# Nanobody substitutions against universal stress protein Aq_178

The target is Aq_178, a universal stress protein from Aquifex aeolicus. The site considered here spans helices and neighbouring loops, with a mix of charged, polar and hydrophobic side chains.

Target sequence: MKVLLVLTDAYSDCEKAITYAVNFSEKLGAELDILAVLEDVYNLERANVTFGLPFPPEIKEESKKRIERRLREVWEKLTGSTEIPGVEYRIGPLSEEVKKFVEGKGYELVVWACYPSAYLCKVIDGLNLASLIVK

Starting nanobody: EVQLLESGGGLVQPGGSLRLSCAASGFTVSDSFMSWVRQAPGKGPEWVSGISDIEGNTYYADSVKGRFTISRDNSKNTLYLQMNSLRAEDTAVYYCARLPRGPNPGGKDYRGQGTLVTVSS

Folding the sequences together gives this model.
Amino acid sequence: MKVLLVLTDAYSDCEKAITYAVNFSEKLGAELDILAVLEDVYNLERANVTFGLPFPPEIKEESKKRIERRLREVWEKLTGSTEIPGVEYRIGPLSEEVKKFVEGKGYELVVWACYPSAYLCKVIDGLNLASLIVK
Amino acid sequence: EVQLLESGGGLVQPGGSLRLSCAASGFTVSDSFMSWVRQAPGKGPEWVSGISDIEGNTYYADSVKGRFTISRDNSKNTLYLQMNSLRAEDTAVYYCARLPRGPNPGGKDYRGQGTLVTVSS
């Protein structure tokens, strides 16, 4: 069984969602993969294209570090370790990147971290997978 | 429908401060990635700062980090740029710009007519 936790740089990830994904995957004996979709980085890249401005590469790394720091904080609380699973990164709109990422990979459940419910309804409509929305 | 109106520009001495405003109508500023872009005389546009939609994460070009602060007031539907420690090279027309959220990278980008900032002795 494979479970996917989806994070983004555009919204604060909540500790509850990460905790639920970890505990739920452990109880199911499931593989847990983590995908971080960098929507804010995507928007900065669009601004670069739109206005012809250089895109500073350190912004991408700063976003990754922020996500990993948050994930590591929660992991330490849950397990006593700061060693987190590998995080896959994609740059783009959430709905498109998640849809592409899950295709052909055998995920059975997607866990969504603390997104606005109205936004998620549109994203989930495009997937043919069970979703768990943690509030 | 969608309108962006920049204000607050003017003449200021080096080392001075200004606060720019961008009054928005026809959309909610917190639903879009908002940016400040500037264009100096005879040069191409330069991205200055951005603020993400709901969470309000802020981003700055290296040339303005530590001197400029982007913010918004959702109750007034207004975007701000606080500019401190101004330098002659900050002289430009400043525009606020909207990048809509979504999968359409060719979606409409809106900006206003701009407000002139002149930094001179």
């Amino acid at each position: 069984m494979k479970v996917l936790l989806v994070l983004t740089d555009a919204y604060s990830d909540c500790e509850k969602a990460i905790t639920y994904a970890v505990n739920f995957s452990e109880k199911l004996g499931a593989e847990l993969d983590i995908l971080a979709v960098l929507e804010d980085v995507y928007n900065l890249e669009r601004a670069n294209v739109t206005f012809g401005l250089p895109f500073p590469p350190e912004i991408k790394e700063e976003s990754k570090k922020r996500i990993e720091r948050r994930l590591r904080e929660v992991w330490e609380k849950l397990t006593g370790s700061t060693e987190i699973p590998g995080v896959e990164y994609r740059i783009g709109p959430l709905s498109e990147e998640v849809k592409k990422f899950v295709e052909g990979k055998g995920y059975e459940l997607v866990v969504w971290a603390c997104y606005p419910s109205a936004y998620l309804c549109k994203v989930i409509d495009g997937l043919n997978l069970a979703s768990l929305i943690v509030k | 429908e969608v309108q962006l109106l920049e204000s607050g520009g003017g003449l200021v001495q080096p080392g001075g401060s200004l606060r720019l405003s961008c009054a928005a109508s026809g959309f909610t500023v917190s639903d879009s990635f908002m940016s400040w872009v500037r264009q100096a005389p005879g040069k191409g546009p330069e991205w200055v700062s951005g603020i993400s939609d709901i969470e309000g994460n802020t981003y700055y070009a290296d040339s303005v980090k530590g001197r400029f602060t982007i913010s918004r007031d959702n109750s007034k539907n207004t975007l701000y740029l606080q500019m401190n420690s101004l330098r002659a090279e900050d002289t430009a027309v400043y525009y606020c710009a909207r990048l809509p959220r979504g999968p359409n990278p060719g979606g409409k980008d809106y900006r206003g007519q701009g407000t002139l900032v002149t930094v001179s002795s």

All structures and outcomes here are computed, and none has been confirmed by experiment. Residues are numbered sequentially along each chain, not by an antibody scheme. Each trial is made on, and compared with, the parent sequence, meaning the best design so far.

## Trial 1: R101Q

What does removing a positive charge from CDR3 with R101Q do?

Prediction: Binding is expected to stay about the same, and the parent sequence stands. Neither arginine nor glutamine gives a reliably placed nanobody, so there are no contacts to compare.

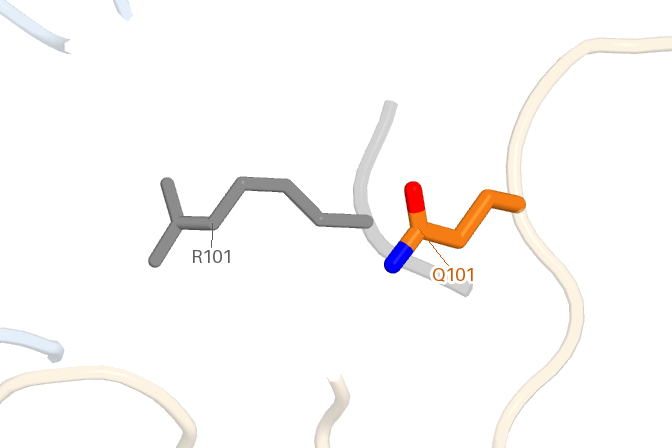
R101Q, with the old binder laid onto the new pose, the old side chain gray and the new orange; target residues, blue in close-ups, are too distant to draw. Here and below, any dashes link polar atoms that lie close in one sampled model; the description keeps to bonds found in a majority of the models.

## Trial 2: I54D

What if I54D puts an acid in CDR2?

Prediction: The substitution is predicted to boost binding and is kept. The nanobody now adopts a definite pose, with its Asp54 against target Pro116. A polar side chain may suit this loop region, though that contact alone does not explain the gain.

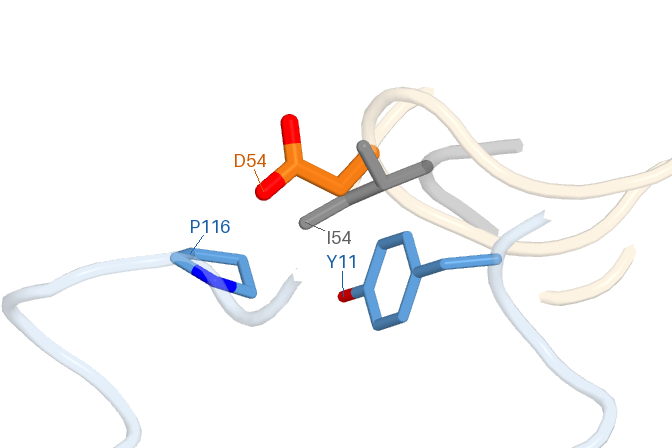
I54D beside target Tyr11 and Pro116.

## Trial 3: D53L, D54I, Y110W

How do D53L and D54I in CDR2 fare with Y110W in CDR3?

Prediction: They are predicted to be tolerated without benefit, so the parent sequence stays. Binder Ile54 still meets target Pro116, Leu53 makes only glancing contacts, and binder Trp110 rests on target Phe51, which tyrosine only brushed. The pose shifts, trading a hydrogen bond to target Asp9 for one to Tyr11, so gains and losses may cancel.

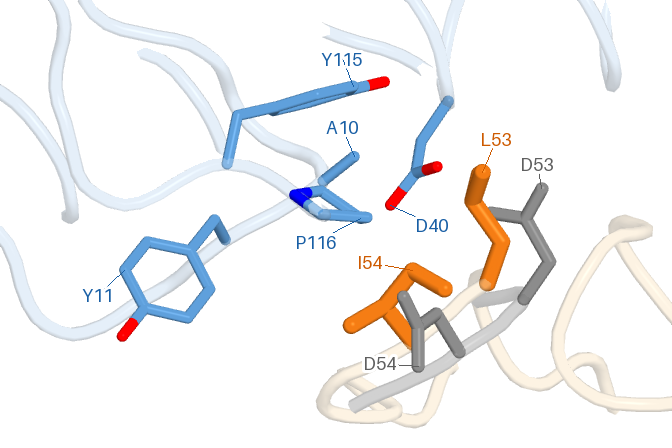
D53L and D54I with target Ala10, Tyr11, Asp40, Tyr115 and Pro116.

## Trial 4: D54I, E55D, R101T

What comes of combining D54I and E55D in CDR2 with R101T in CDR3?

Prediction: This design is less likely to bind, by the model, and is dropped. The contact between binder Asp54 and target Pro116 gives way to an uncertain pose. Undoing I54D may contribute, although isoleucine is tolerated in trial 3's combination.

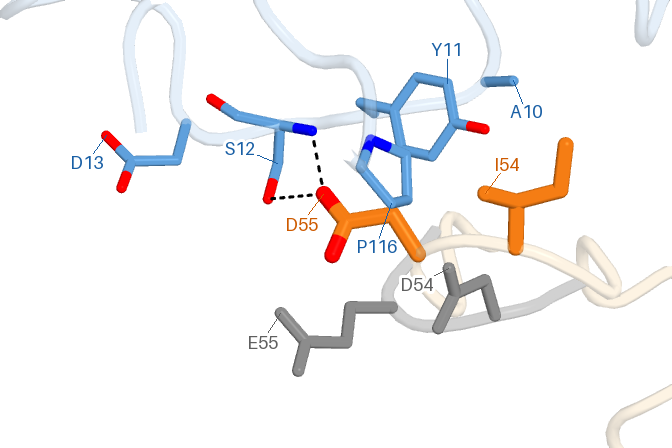
E55D and D54I near target Ala10, Tyr11, Ser12, Asp13 and Pro116.

## Trial 5: D54Y

How does CDR2 respond to an aromatic ring from D54Y?

Prediction: Predicted binding is probably diminished, so aspartate stays. In place of aspartate's contact with target Pro116, tyrosine lies against target Ala10, Tyr11 and Tyr115, hydrogen bonding to both tyrosines. However, the pose moves and binder Phe33 leaves target Asp40 and Leu44, which may outweigh the local gains.

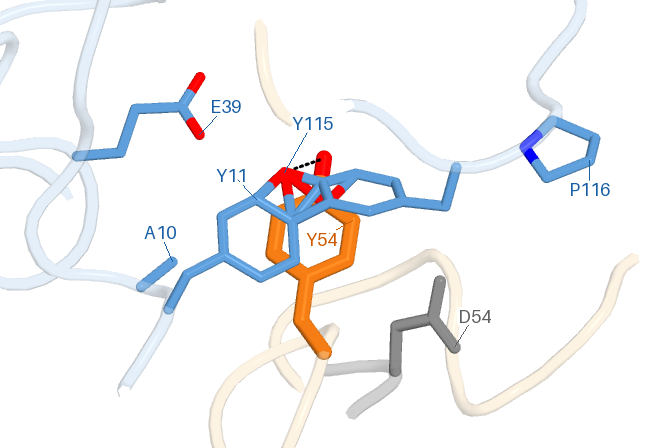
D54Y among target Ala10, Tyr11, Glu39, Tyr115 and Pro116.

## Trial 6: F33L, L99I, R101T

What happens with F33L in CDR1 plus L99I and R101T in CDR3?

Prediction: Together they are predicted to boost binding greatly, and all are carried forward. Binder Leu33 keeps phenylalanine's contacts with target Asp40 and Leu44. Binder Ile99 holds target Asn43 while exchanging Ala47 for Leu44, and binder Thr101 reaches that same asparagine, where arginine had no stable partner. CDR2 also gains a hydrogen bond to target Arg66. Compact side chains may fit this helix better, but no substitution can be credited alone.

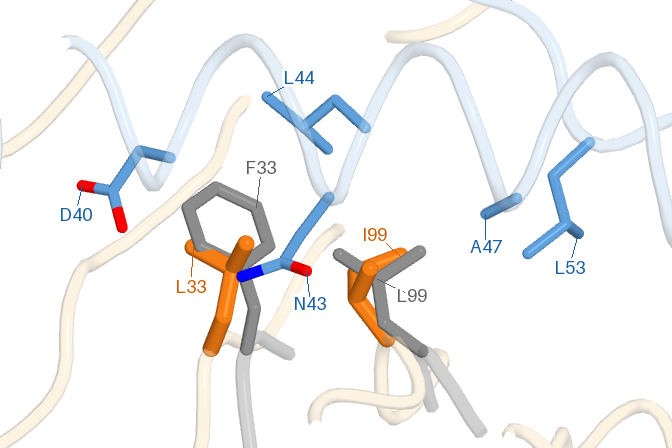
L99I and F33L with target Asp40, Asn43, Leu44, Ala47 and Leu53.

## Trial 7: P105K

What is the effect of a positive charge from P105K in CDR3?

Prediction: It is predicted to be damaging, and proline is retained. Proline sits against target Arg46 and Phe51, whereas lysine loses the phenylalanine and brings its charge close to the arginine. Repulsion and lost hydrophobic contact are plausible causes.

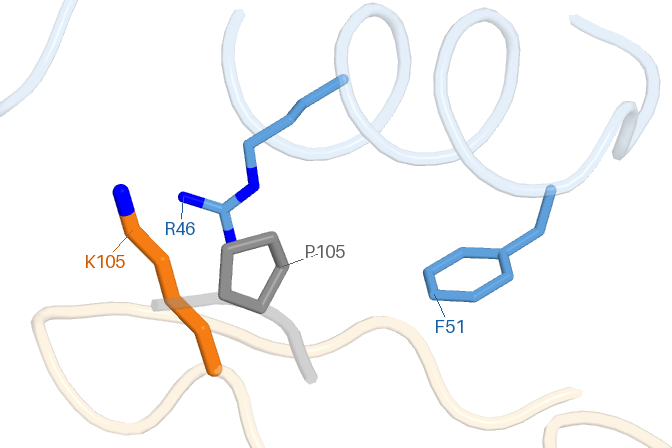
P105K beside target Arg46 and Phe51.

## Trial 8: V29F, P100A, P103Y

What follows from V29F in CDR1 with P100A and P103Y in CDR3?

Prediction: The set is predicted to be slightly advantageous and enters the parent sequence. Binder Pro103 only grazed target Arg46; tyrosine nestles among target Ala10, Glu39, Asp40 and Tyr119, hydrogen bonding to the aspartate. Binder Ala100 keeps a backbone hydrogen bond to target Arg46 but loses Phe51, and binder position 29 still has no lasting contact. The tyrosine may help, but the pose also shifts and its share is not isolated.

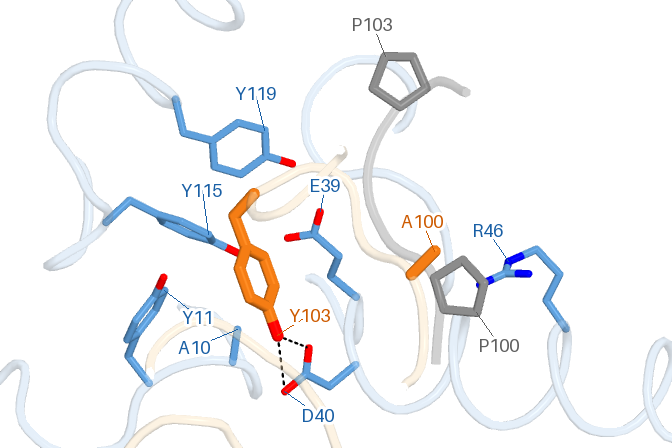
P103Y and P100A, the old binder laid onto the new pose, with target Ala10, Tyr11, Glu39, Asp40, Arg46, Tyr115 and Tyr119.

## Trial 9: L33I, T58Q, Y59K

How does the nanobody take L33I in CDR1 with T58Q and Y59K in CDR2?

Prediction: It is far less likely to bind, by the model, and the set is discarded. In the parent sequence, binder Leu33 covers target Asp40 and Leu44, binder Thr58 bonds through its backbone to target Arg66, and binder Tyr59 covers target Val41, Leu44 and Ile59. Afterwards no dependable pose remains. Lysine facing that hydrophobic patch is one possible cause.

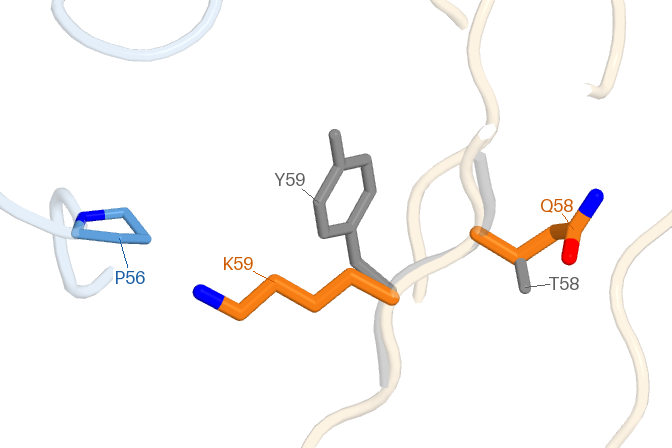
Y59K and T58Q, the old binder laid onto the new pose, with target Pro56.

## Trial 10: I99V

What does shortening a CDR3 side chain with I99V change?

Prediction: Modelled binding is essentially unchanged, and isoleucine stays. Valine reaches the same target residues, Asn43, Leu44 and Ala47, suggesting that either branched hydrophobic side chain fits.

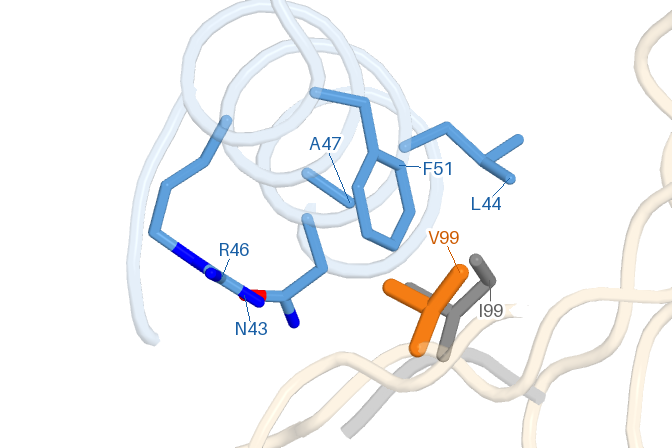
I99V with target Asn43, Leu44, Arg46, Ala47 and Phe51.

## Trial 11: D31L, D53A, G102P

What about D31L, D53A and G102P, one in each CDR?

Prediction: This design is more likely to bind, by the model, and becomes the parent sequence. Binder Pro102 leans on target Tyr119, which glycine only skimmed, while binder Leu31 and Ala53 just brush target Tyr11. Proline may stiffen the loop, and shedding two acids may suit an acid-rich site, but these effects are not separated.

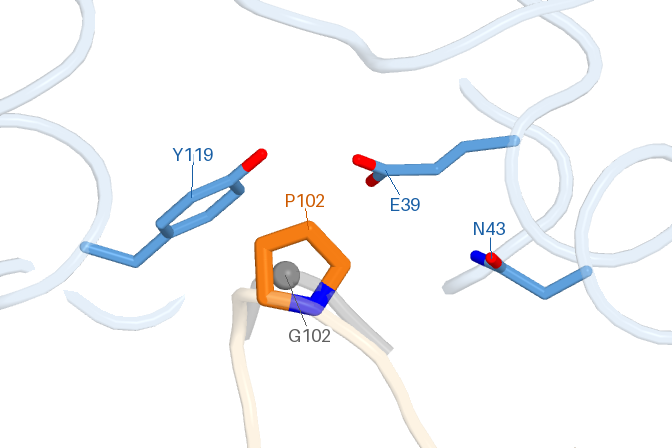
G102P near target Glu39, Asn43 and Tyr119.

## Trial 12: D54Y, A100P, P102D

Where does D54Y in CDR2 lead alongside A100P and P102D in CDR3?

Prediction: The combination is predicted to diminish binding and is not kept. Binder position 54 loses its hydrogen bonds to target Ser12, and binder position 100 its bond to target Arg46. Binder Asp102 still meets target Tyr119 but sits near the negative charge of target Glu39. Any of these could contribute.

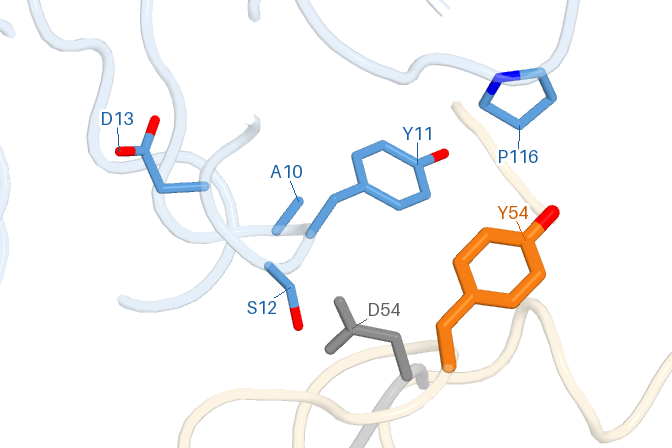
D54Y with target Ala10, Tyr11, Ser12, Asp13 and Pro116.

## Trial 13: L31D, I99T, P102G

What if the reversions L31D and P102G accompany I99T in CDR3?

Prediction: The model makes binding less likely, so the parent sequence stands. Binder Thr99 loses target Ala47, and binder Gly102 only skims target Tyr119, while binder position 31 remains marginal. Binder Tyr59 also leaves target Val41 and Leu44, so reduced hydrophobic contact is a reasonable explanation.

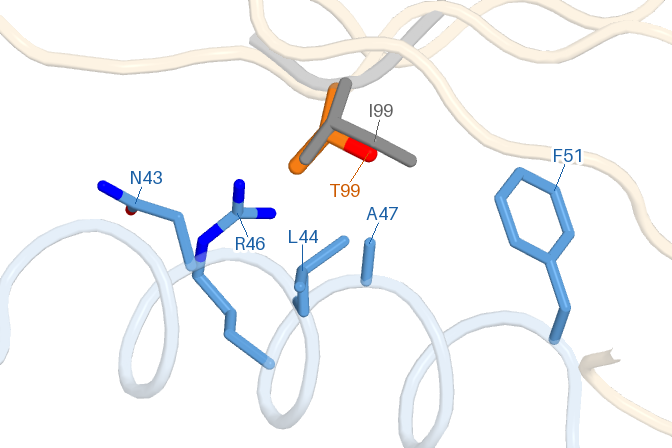
I99T beside target Asn43, Leu44, Arg46, Ala47 and Phe51.

## Trial 14: D54Y, I99T, A100P

How do D54Y, I99T and A100P behave together?

Prediction: They are predicted to be damaging and are set aside. In a shifted pose, binder Tyr54 gains target Pro116 and binder Pro100 gains target Phe51. These contacts apparently fail to repay the lost hydrogen bonds to target Ser12 and Arg46, or binder position 99's lost contact with target Ala47.

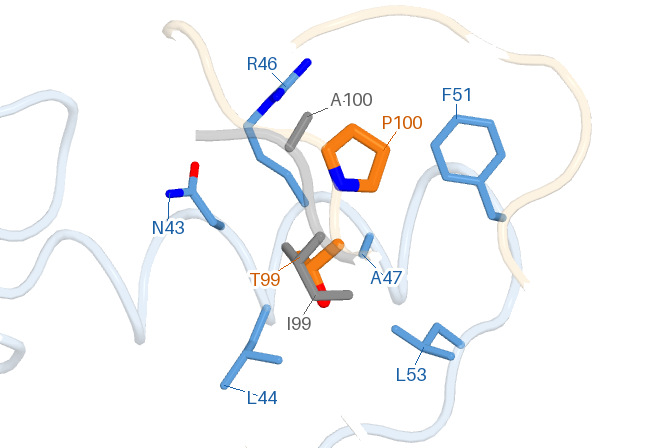
I99T and A100P with target Asn43, Leu44, Arg46, Ala47, Phe51 and Leu53.

## Trial 15: D54N

What happens when D54N turns this CDR2 acid into an amide?

Prediction: The substitution is predicted to diminish binding slightly, and aspartate remains. Aspartate rests on target Tyr11 and hydrogen bonds to both the backbone and side chain of target Ser12; asparagine only grazes the tyrosine. Their sizes are similar, so the carboxylate's ability to accept hydrogen bonds probably matters.

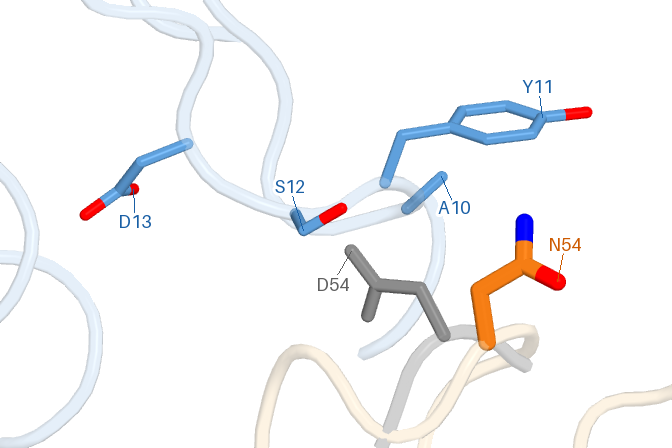
D54N near target Ala10, Tyr11, Ser12 and Asp13.

## Trial 16: A100P

What does A100P do to CDR3 on its own?

Prediction: It is predicted to be severely damaging, so alanine stays. The backbone hydrogen bond to target Arg46 disappears, leaving a faint contact with target Asn43, and binder Trp47 and Asn57 lose contacts too. Proline makes that bond in an earlier parent sequence, so its rigid ring probably conflicts with the loop's present shape.

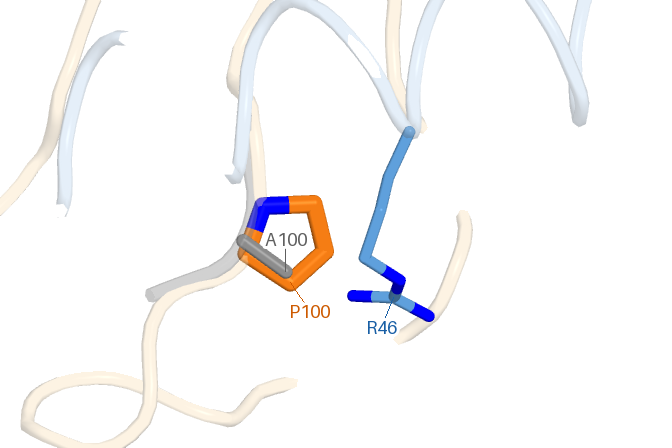
A100P beside target Arg46.

## Trial 17: N57Y

How does a larger side chain from N57Y fare in CDR2?

Prediction: The variant is less likely to bind, by the model, and is dropped. Asparagine hydrogen bonds to target Arg70 and the backbone of target Asp9. Tyrosine spreads over target Asp9, Tyr11, Ser12 and Arg66 but makes neither bond, and binder Gly56 also releases target Arg70. Broader contact seems a poor exchange for this polar network.

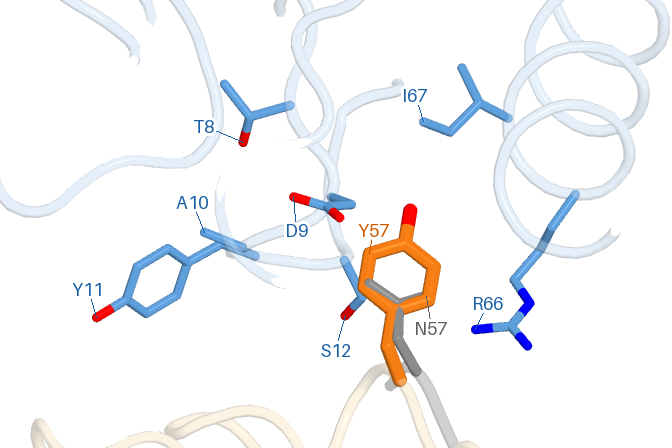
N57Y among target Thr8, Asp9, Ala10, Tyr11, Ser12, Arg66 and Ile67.

## Trial 18: E55G

What results from removing a CDR2 side chain with E55G?

Prediction: It is predicted to be slightly advantageous and is kept. Neither glutamate nor glycine holds a lasting target contact, but binder Asn57 gains a hydrogen bond to the backbone of target Tyr11 and contact with target Ser12. Glycine's flexibility may let the loop settle closer.

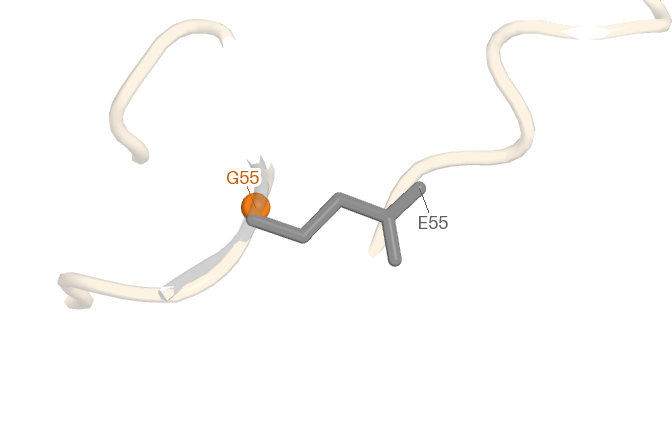
E55G, with no target residue near enough to draw.

## The resulting design

The best design carries V29F, D31L, F33L, D53A, I54D, E55G, L99I, P100A, R101T, G102P and P103Y. By the model, it has a well-defined interface and is far more likely to bind than the start.

Final sequence: EVQLLESGGGLVQPGGSLRLSCAASGFTFSLSLMSWVRQAPGKGPEWVSGISADGGNTYYADSVKGRFTISRDNSKNTLYLQMNSLRAEDTAVYYCARIATPYNPGGKDYRGQGTLVTVSS

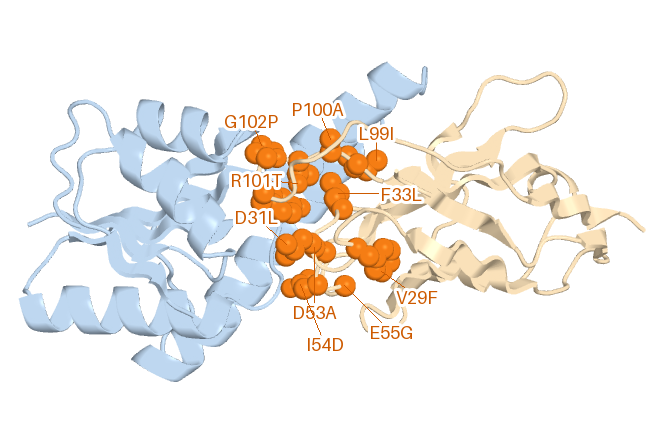
The whole final complex, target pale blue and binder pale orange, with side chains that differ from the start as orange spheres.

## What does this target want from a binder?

Along the target helix around Asp40 to Ala47, the predictions favor compact binder side chains: Leu33, isoleucine or valine at 99, Thr101, and Ala100, whose backbone bonds to target Arg46. Binder Tyr59 covers the target's hydrophobic Val41, Leu44 and Ile59. Binder Pro102 and Tyr103 meet target Tyr119, with Tyr103 also hydrogen bonding to target Asp40. Most of these preferences come from grouped substitutions, so their individual weights are uncertain.

At the target loop from Asp9 to Ser12, the predictions favor small hydrogen-bonding residues, binder Asp54 and Asn57, with flexible Gly55 between them. The framework contributes too: binder Val37 and Pro45 cover target Leu53, and binder Trp47 meets target Asn48, Pro56 and Ile59. Salt bridges join binder Lys65 to target Glu62 and binder Asp109 to target Arg46.

The predictions disfavor proline at binder position 100 in the final loop, lysine at 105 beside target Arg46, and tyrosine at binder positions 54 or 57. Combinations placing lysine at 59, threonine at 99 or aspartate at 102 in the binder also fare poorly.